The target is a DUF3139 domain-containing protein.

Target sequence: MKRFKITIFLLIFTIGSTLYWYIEYPAHEKLAEARINEYMKLQGIDKSKVWKKRSSRDSKQGRWEISYKFKDEKKIRYQYMYDKSQDRVLLFVFDDPRMNGGRTISRGMNHPPLAEGWTEFDQTGKIVTP

Starting minibinder sequence: SEEEEIKALAEEAEKKFGGDPETLERIVNFYLELKERAKEKGKKKLSERDLEELKMFIELQGPDVDAEELVEFFKEKQ

Folding the sequences together gives this model.
């Protein structure tokens, strides 16, 4: 009886943990995309110019990252980072299209960051001016 | 001259903490960009917000680099 109850508990825990990740991962991605899309809208970015997009969760820190490359800037990589805990976006721009290549640049890109450092969002999903 | 500064500081960090030289050069380059940004505002040191941004950038580069130790290293260099 105790072994059967332990087995049932482990099964429920496993199902619960699996269901949590099934919900959390897509929800986090959806929120990150919504915030980064709003950020990009304010940059004036035409999404039809997107050449490549890569969306992933940083396994160590748990932050969501979306990388964009544009047809008119194939040598430049725009790396957006979404921090869910503070509802904010940070953009790093690199002078190399490779995912781990290049150095950050502060000028010479078509779509400069909206602000120095983090851009925060209010409860309605609008950017808070620092 | 800026490239020489990047390589020199990255070499010093590599000797002290280890890590990939190219990754350290990217980190040093970003640190120098933050310093220039601070200088343009008339500041002599990175703000706490700038240091947080530096830490986040270091963390973005991967698990092989200790972000807290590098941030302290850069704080001492400024």
């Amino acid at each position: 009886m105790k072994r059967f109850k332990i087995t049932i508990f482990l099964l429920i825990f496993t199902i619960g943990s699996t269901l949590y990740w099934y919900i959390e991962y897509p929800a986090h991605e959806k929120l990150a995309e919504a915030r980064i899309n709003e950020y990009m809208k304010l940059q004036g970015i035409d999404k039809s110019k997107v050449w490549k997009k890569r969306s992933s969760r940083d396994s160590k820190q748990g932050r969501w990252e979306i990388s964009y490359k544009f047809k008119d800037e194939k040598k430049i990589r725009y790396q957006y980072m979404y921090d869910k805990s503070q509802d904010r976006v940070l953009l790093f721009v690199f002078d190399d299209p490779r995912m781990n290549g290049g150095r950050t640049i502060s000028r010479g890109m078509n779509h400069p960051p909206l602000a120095e450092g983090w851009t925060e969002f209010d409860q309605t999903g609008k950017i808070v001016t620092p | 001259s800026e490239e020489e500064e990047i390589k020199a500081l990255a070499e010093e960090a590599e000797k002290k903490f280890g890590g990939d030289p190219e990754t350290l050069e990217r980190i040093v380059n970003f640190y120098l960009e933050l310093k220039e940004r601070a200088k343009e505002k008339g500041k002599k040191k990175l703000s706490e917000r700038d240091l947080e941004e530096l830490k986040m950038f270091i963390e973005l580069q991967g698990p092989d680099v200790d972000a807290e130790e590098l941030v302290e290293f850069f704080k001492e260099k400024q």

Every structure and binding outcome here is a computer prediction, not a measurement.

Is the binder edit M56I a good idea or a bad idea? A good one: predicted affinity rises. On the binder's third helix, M56 rests against target R63 and W118. Isoleucine keeps both and adds target M81 and L90, so its branched shape seems to suit this largely hydrophobic patch. M56I is carried forward.

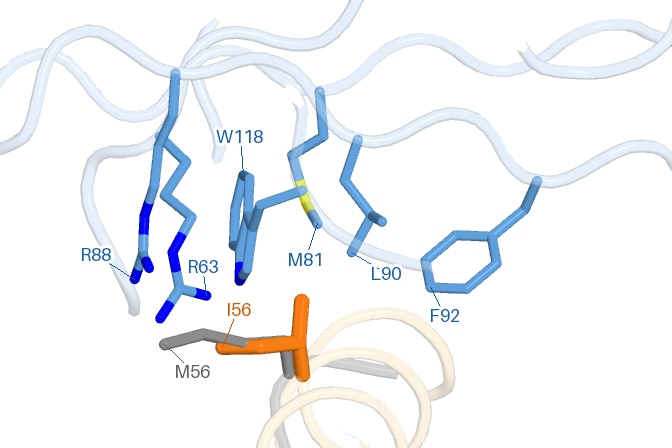
M56I near target R63, M81, R88, L90, F92 and W118, with the old side chain gray, the new one orange and target residues blue. Dashes in these pictures mark polar contacts in a single prediction; the text follows the consensus of the predictions, so the two can differ.

Should we expect I6R to leave binding intact, or change it? Change it, for the worse, in the prediction. Binder I6, on the first helix, lies against target R103. Arginine puts a like charge there, and binder E3 and E25 lose their salt bridges to R103, plausibly through that repulsion. I6 stays.

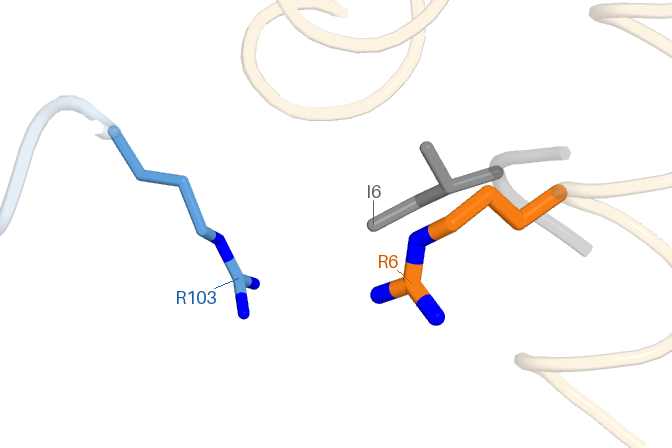
I6R beside target R103.

Does the E53N candidate retain, exceed or fall short of the running best's binding? It is predicted to fall far short. Binder E53, on the third helix, leans on target L90 and F92. With the shorter, neutral asparagine, no reliable bound arrangement emerges, so there are no new contacts to explain the loss. The edit is dropped.

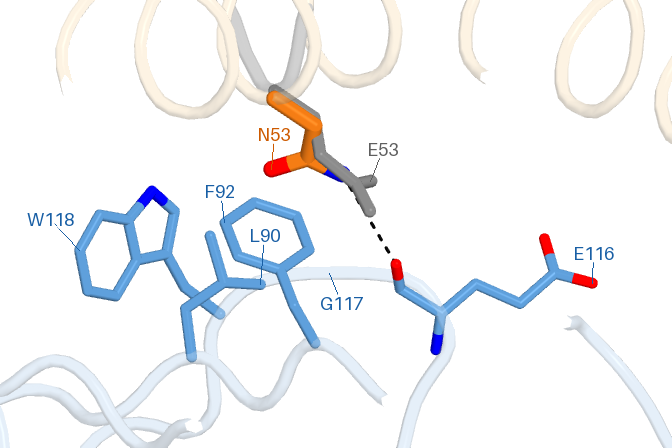
E53N near target L90, F92, E116, G117 and W118.

Does N29D make the binder less effective? Yes, predicted binding weakens. Binder N29, on the second helix, touches target R103 and hydrogen bonds to the backbone of target T104. Aspartate trades these for a salt bridge to R103, while binder E3 and E25 lose theirs. The added charge may simply compete for an arginine that already has partners. N29 stays.

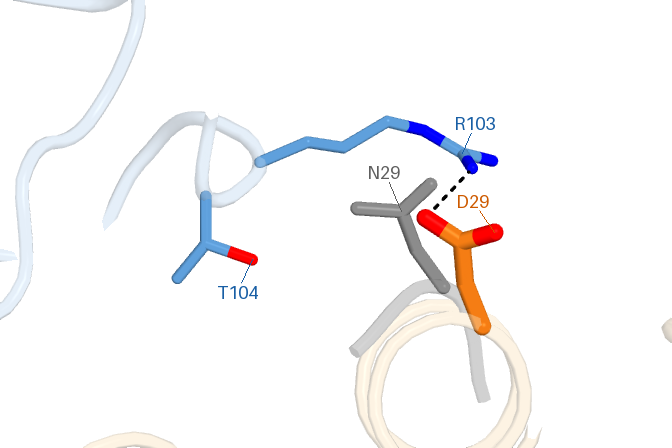
N29D beside target R103 and T104.

Relative to the running best, is F30Y a tighter or a looser binder? Neither; modelled affinity is about the same. Either ring on the second helix sits against target F92 and T104. Nearby changes may cancel out: binder N29 gains a hydrogen bond to T104, for example, while binder R37 loses its salt bridge to target E116. F30 is kept.

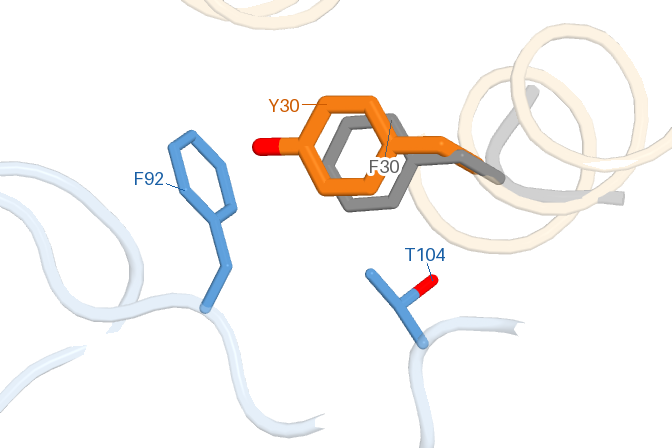
F30Y beside target F92 and T104.

Suppose E53R is introduced: what happens to binding? It is expected to weaken sharply. A longer, positive side chain replaces the glutamate that meets target L90 and F92, and the binder can no longer be placed with confidence. Either size or charge could be responsible. The running best is unchanged.

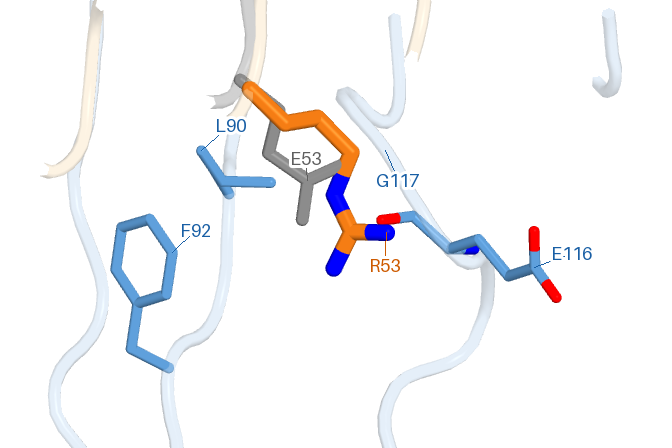
E53R near target L90, F92, E116 and G117.

How about E53D: good idea or bad? Bad; predicted binding drops steeply. Aspartate keeps the negative charge but is a carbon shorter, and the bound structure is again uncertain. Charge alone is apparently not enough, and glutamate's reach toward target L90 and F92 may matter too. E53 stays.

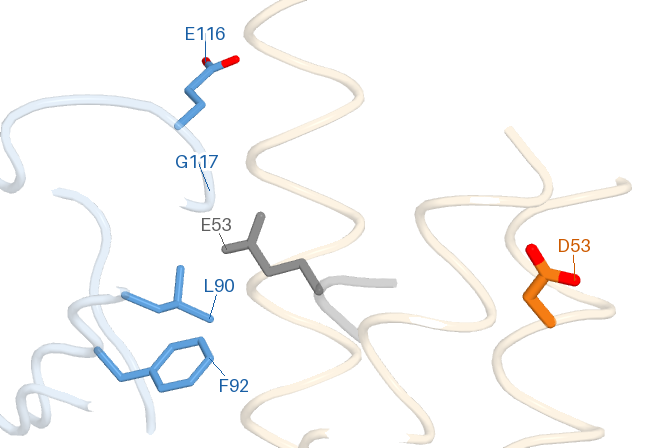
E53D laid onto the earlier design's pose, near target L90, F92, E116 and G117.

Should we expect L60M to preserve binding, or alter it? Alter it, for the better, as modelled. Binder L60, on the third helix, contacts target Q79, M81 and F92. Methionine gives up Q79 but reaches target F94, and binder N29 gains a hydrogen bond to target T104. A longer, flexible side chain probably settles more easily against the aromatic rings. L60M joins M56I in the running best.

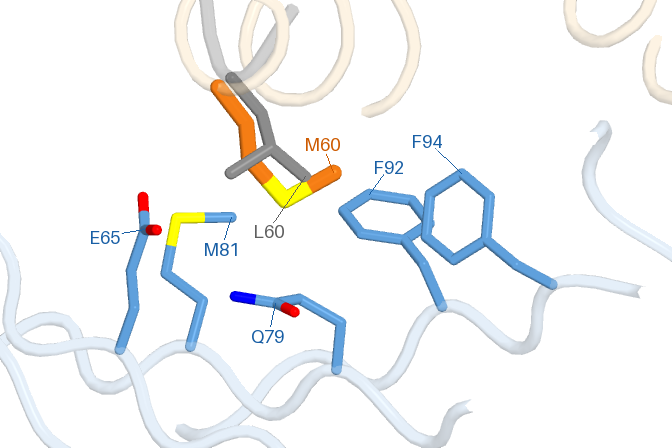
L60M near target E65, Q79, M81, F92 and F94.

Does I6L match, beat or trail the running best? It roughly matches it in predicted binding. Leucine lies against target R103 as isoleucine does, suggesting that either hydrophobic shape can cover the arginine's carbon chain. With no clear gain, I6 is kept.

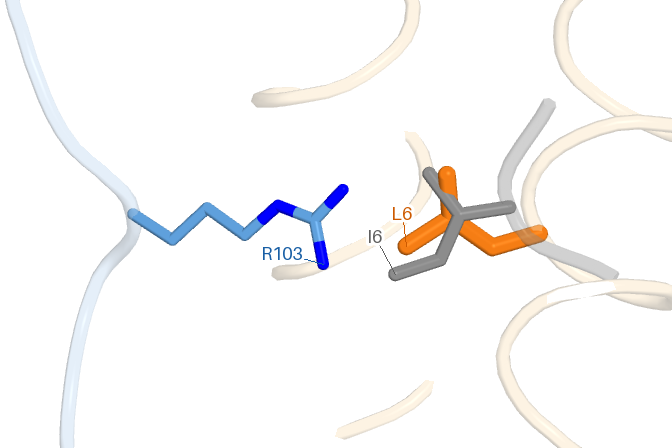
I6L beside target R103.

Does E3Q render the binder less effective? Yes, computed binding falls. Binder E3, on the first helix, forms a salt bridge with target R103, whereas glutamine finds no lasting contact. Binder I6 also slips off R103, and binder N29 loses its hydrogen bonds to target T104. Since the size barely changes, the charge seems to anchor this region. E3 stays.

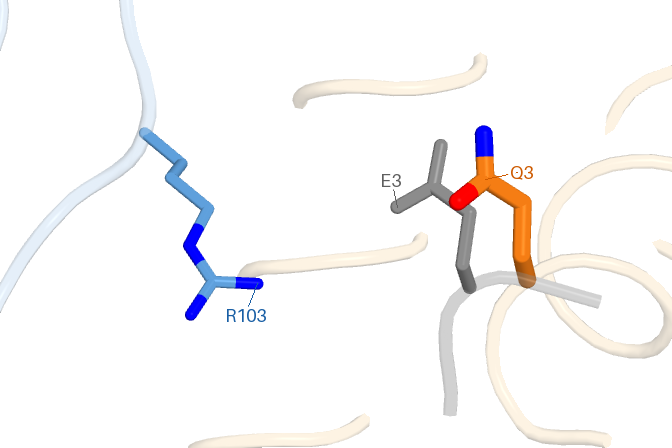
E3Q beside target R103.

With M60 now in the binder, is E53R tighter or looser than the running best? Much looser, by prediction. Glutamate's contacts with target L90 and F92 again give way to an uncertain complex, so the methionine does not make arginine acceptable here. The edit is discarded.

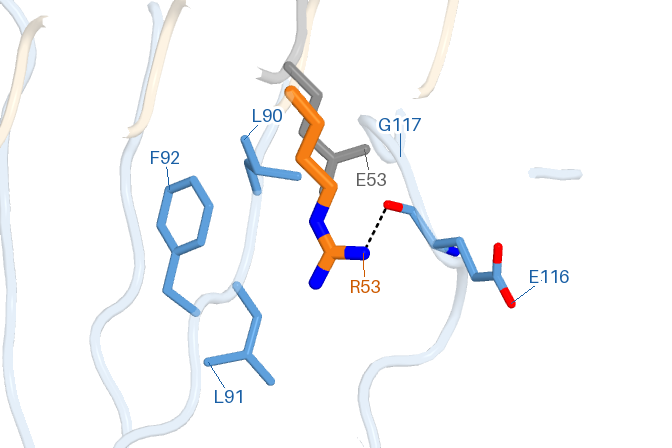
E53R near target L90, L91, F92, E116 and G117.

Suppose N29D goes into the current running best: what happens? Binding is predicted to weaken greatly. Binder N29 now hydrogen bonds to both the backbone and side chain of target T104, and aspartate exchanges that for a salt bridge to target R103. Binder I6 also loses its packing against R103, as does binder E33 against T104. Having more to lose may explain the larger penalty. N29 stays.

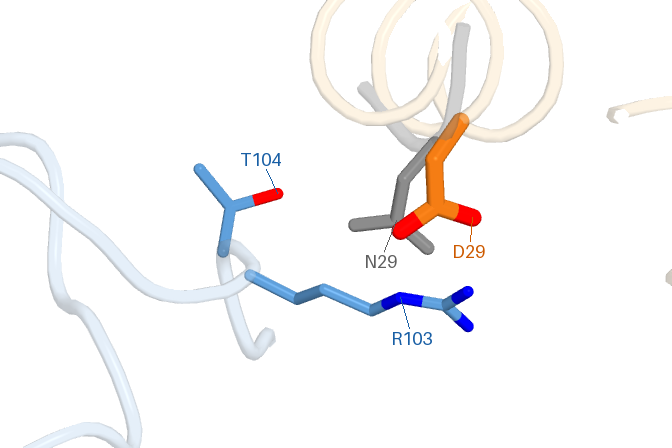
N29D near target R103 and T104.

Is E59D a good or a bad idea for binding? Bad; predicted affinity drops. Binder E59, on the third helix, touches target Q61 and forms a salt bridge with target R63. Aspartate stays against Q61 and adds a hydrogen bond to it, but loses the salt bridge, probably for lack of reach. E59 is kept.

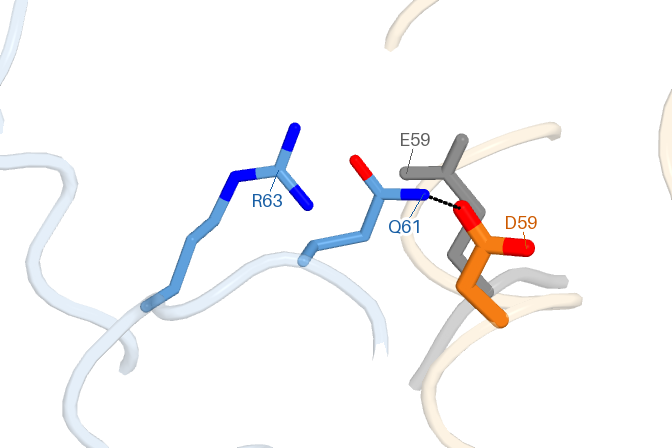
E59D beside target Q61 and R63.

Should we expect I6V to leave binding intact? No, the prediction is much worse. The smaller valine makes no stable contact with the target. Binder E3 and E25 lose their salt bridges to target R103, and binder N29 loses a hydrogen bond to target T104. Isoleucine or leucine may supply the nonpolar bulk that holds R103 in place for its partners. I6 stays.

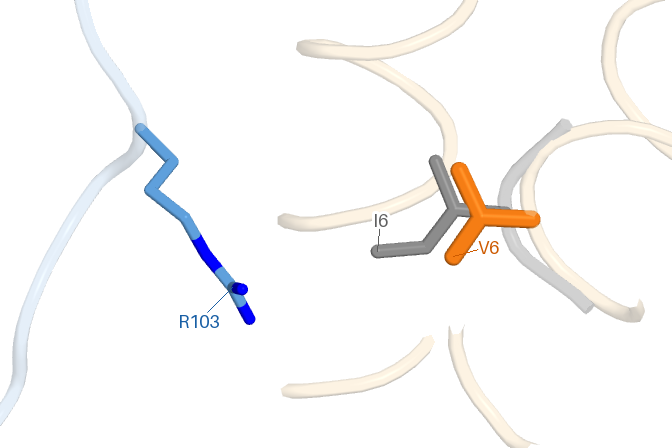
I6V beside target R103.

Does the N29K candidate retain, exceed or fall short of the running best's binding? It falls far short in the prediction, with no dependable bound structure. Lysine would bring positive charge near target R103, but aspartate also fares poorly, so the shared problem may be losing asparagine's hydrogen bonding to target T104. The edit is dropped.

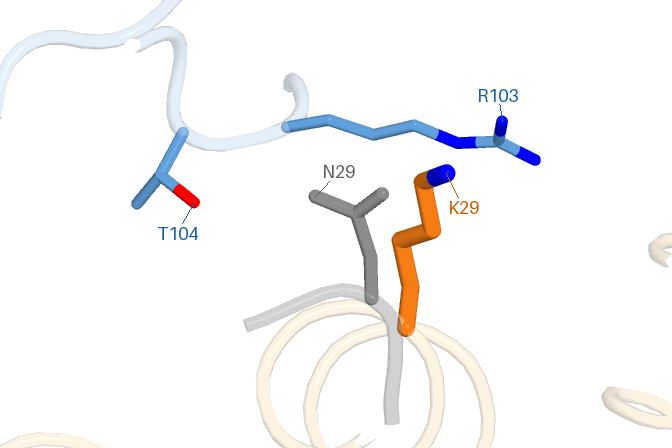
N29K beside target R103 and T104.

Does F57I make the binder less effective? Yes, far less, as modelled. Binder F57, on the third helix, spans target F92, F94 and T104. Isoleucine keeps the phenylalanines but misses T104, and new contacts from binder E53 and I56 do not compensate. The broad aromatic ring seems to matter beyond simple hydrophobicity. F57 stays.

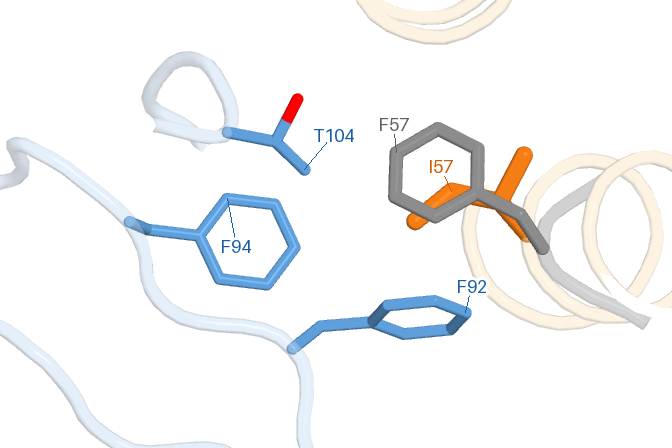
F57I near target F92, F94 and T104.

Relative to the running best, is R26Q tighter or looser? Tighter, by prediction. Binder R26, on the second helix, touches target G102 and hydrogen bonds to the backbone of target N100. Glutamine still touches G102 and bonds to its backbone instead. Binder E33 also gains contact with target I105, and binder M60 with target E65 and Q79. A shorter, neutral side chain may better suit a loop that carries the positive R103. R26Q is carried forward.

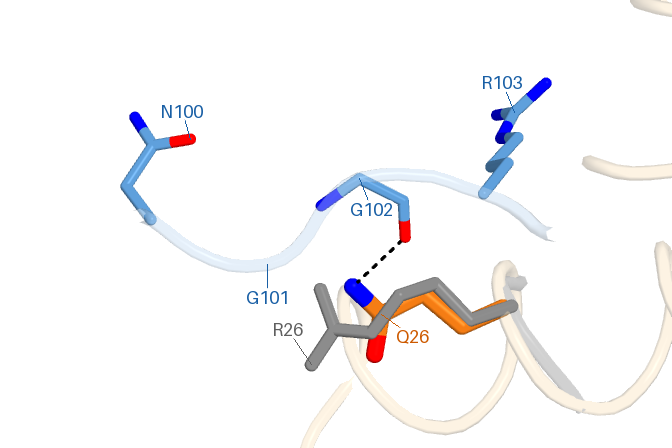
R26Q near target N100, G101, G102 and R103.

Suppose F57V is introduced: what becomes of binding? It is expected to weaken greatly. Of the ring's target partners F92, F94 and T104, valine keeps only F92, and binder N29 loses a hydrogen bond to T104. As with isoleucine, a small branched side chain appears unable to cover this surface. F57 is kept.

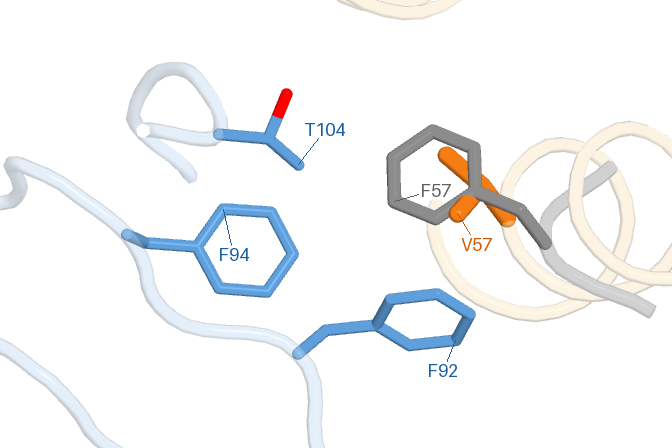
F57V near target F92, F94 and T104.

And R37N: good idea or bad? Bad; predicted binding drops sharply. Binder R37, on the second helix, lies against target E116 and forms a salt bridge with it. Asparagine lacks both the length and the charge for that pairing, a likely cause, though the resulting complex is too uncertain to confirm it. R37 stays.

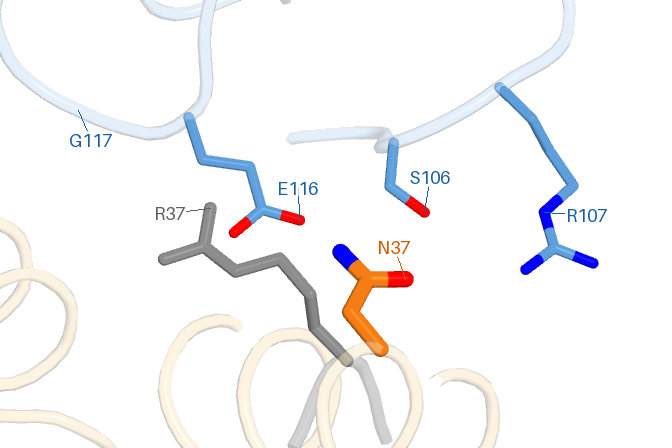
R37N near target S106, R107, E116 and G117.

The best design overall is R26Q+M56I+L60M, which has a confidently modelled interface and is predicted to bind far better than the start.

Final sequence: SEEEEIKALAEEAEKKFGGDPETLEQIVNFYLELKERAKEKGKKKLSERDLEELKIFIEMQGPDVDAEELVEFFKEKQ

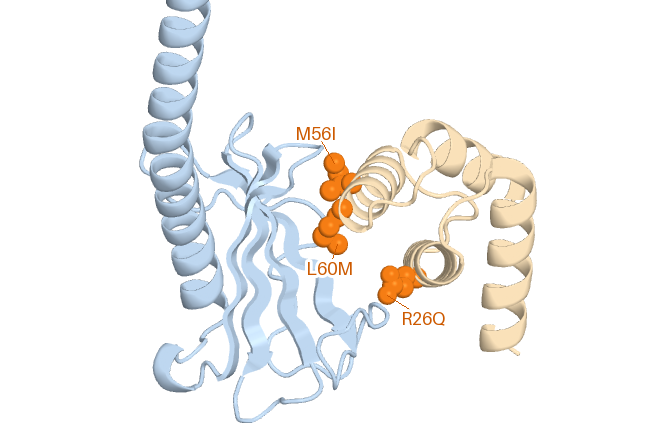
The final complex, with the target pale blue, the binder pale orange and the side chains that differ from the start as orange spheres.

What does this target want from a binder? On the target's strand surface around M81, L90, F92 and F94, the predictions favor close hydrophobic packing from the binder's third helix: branched I56, aromatic F57 and flexible M60. On the same helix, they favor glutamate at 53, against target L90, and at 59, where it reaches target R63.

Around the target's G102 to T104 loop, they favor acidic binder E3 and E25 paired with target R103, isoleucine or leucine at binder position 6, and neutral amides at 26 and 29 for hydrogen bonding. Binder position 30 accepts phenylalanine or tyrosine, and 37 prefers the long, positive arginine opposite target E116.

The binder edits to avoid, by these predictions, are shortening the side chains at 6, 37, 53, 57 or 59, removing the charge at 3, putting arginine at 6 or 53, and placing either charge at 29, even when it offers a new salt bridge.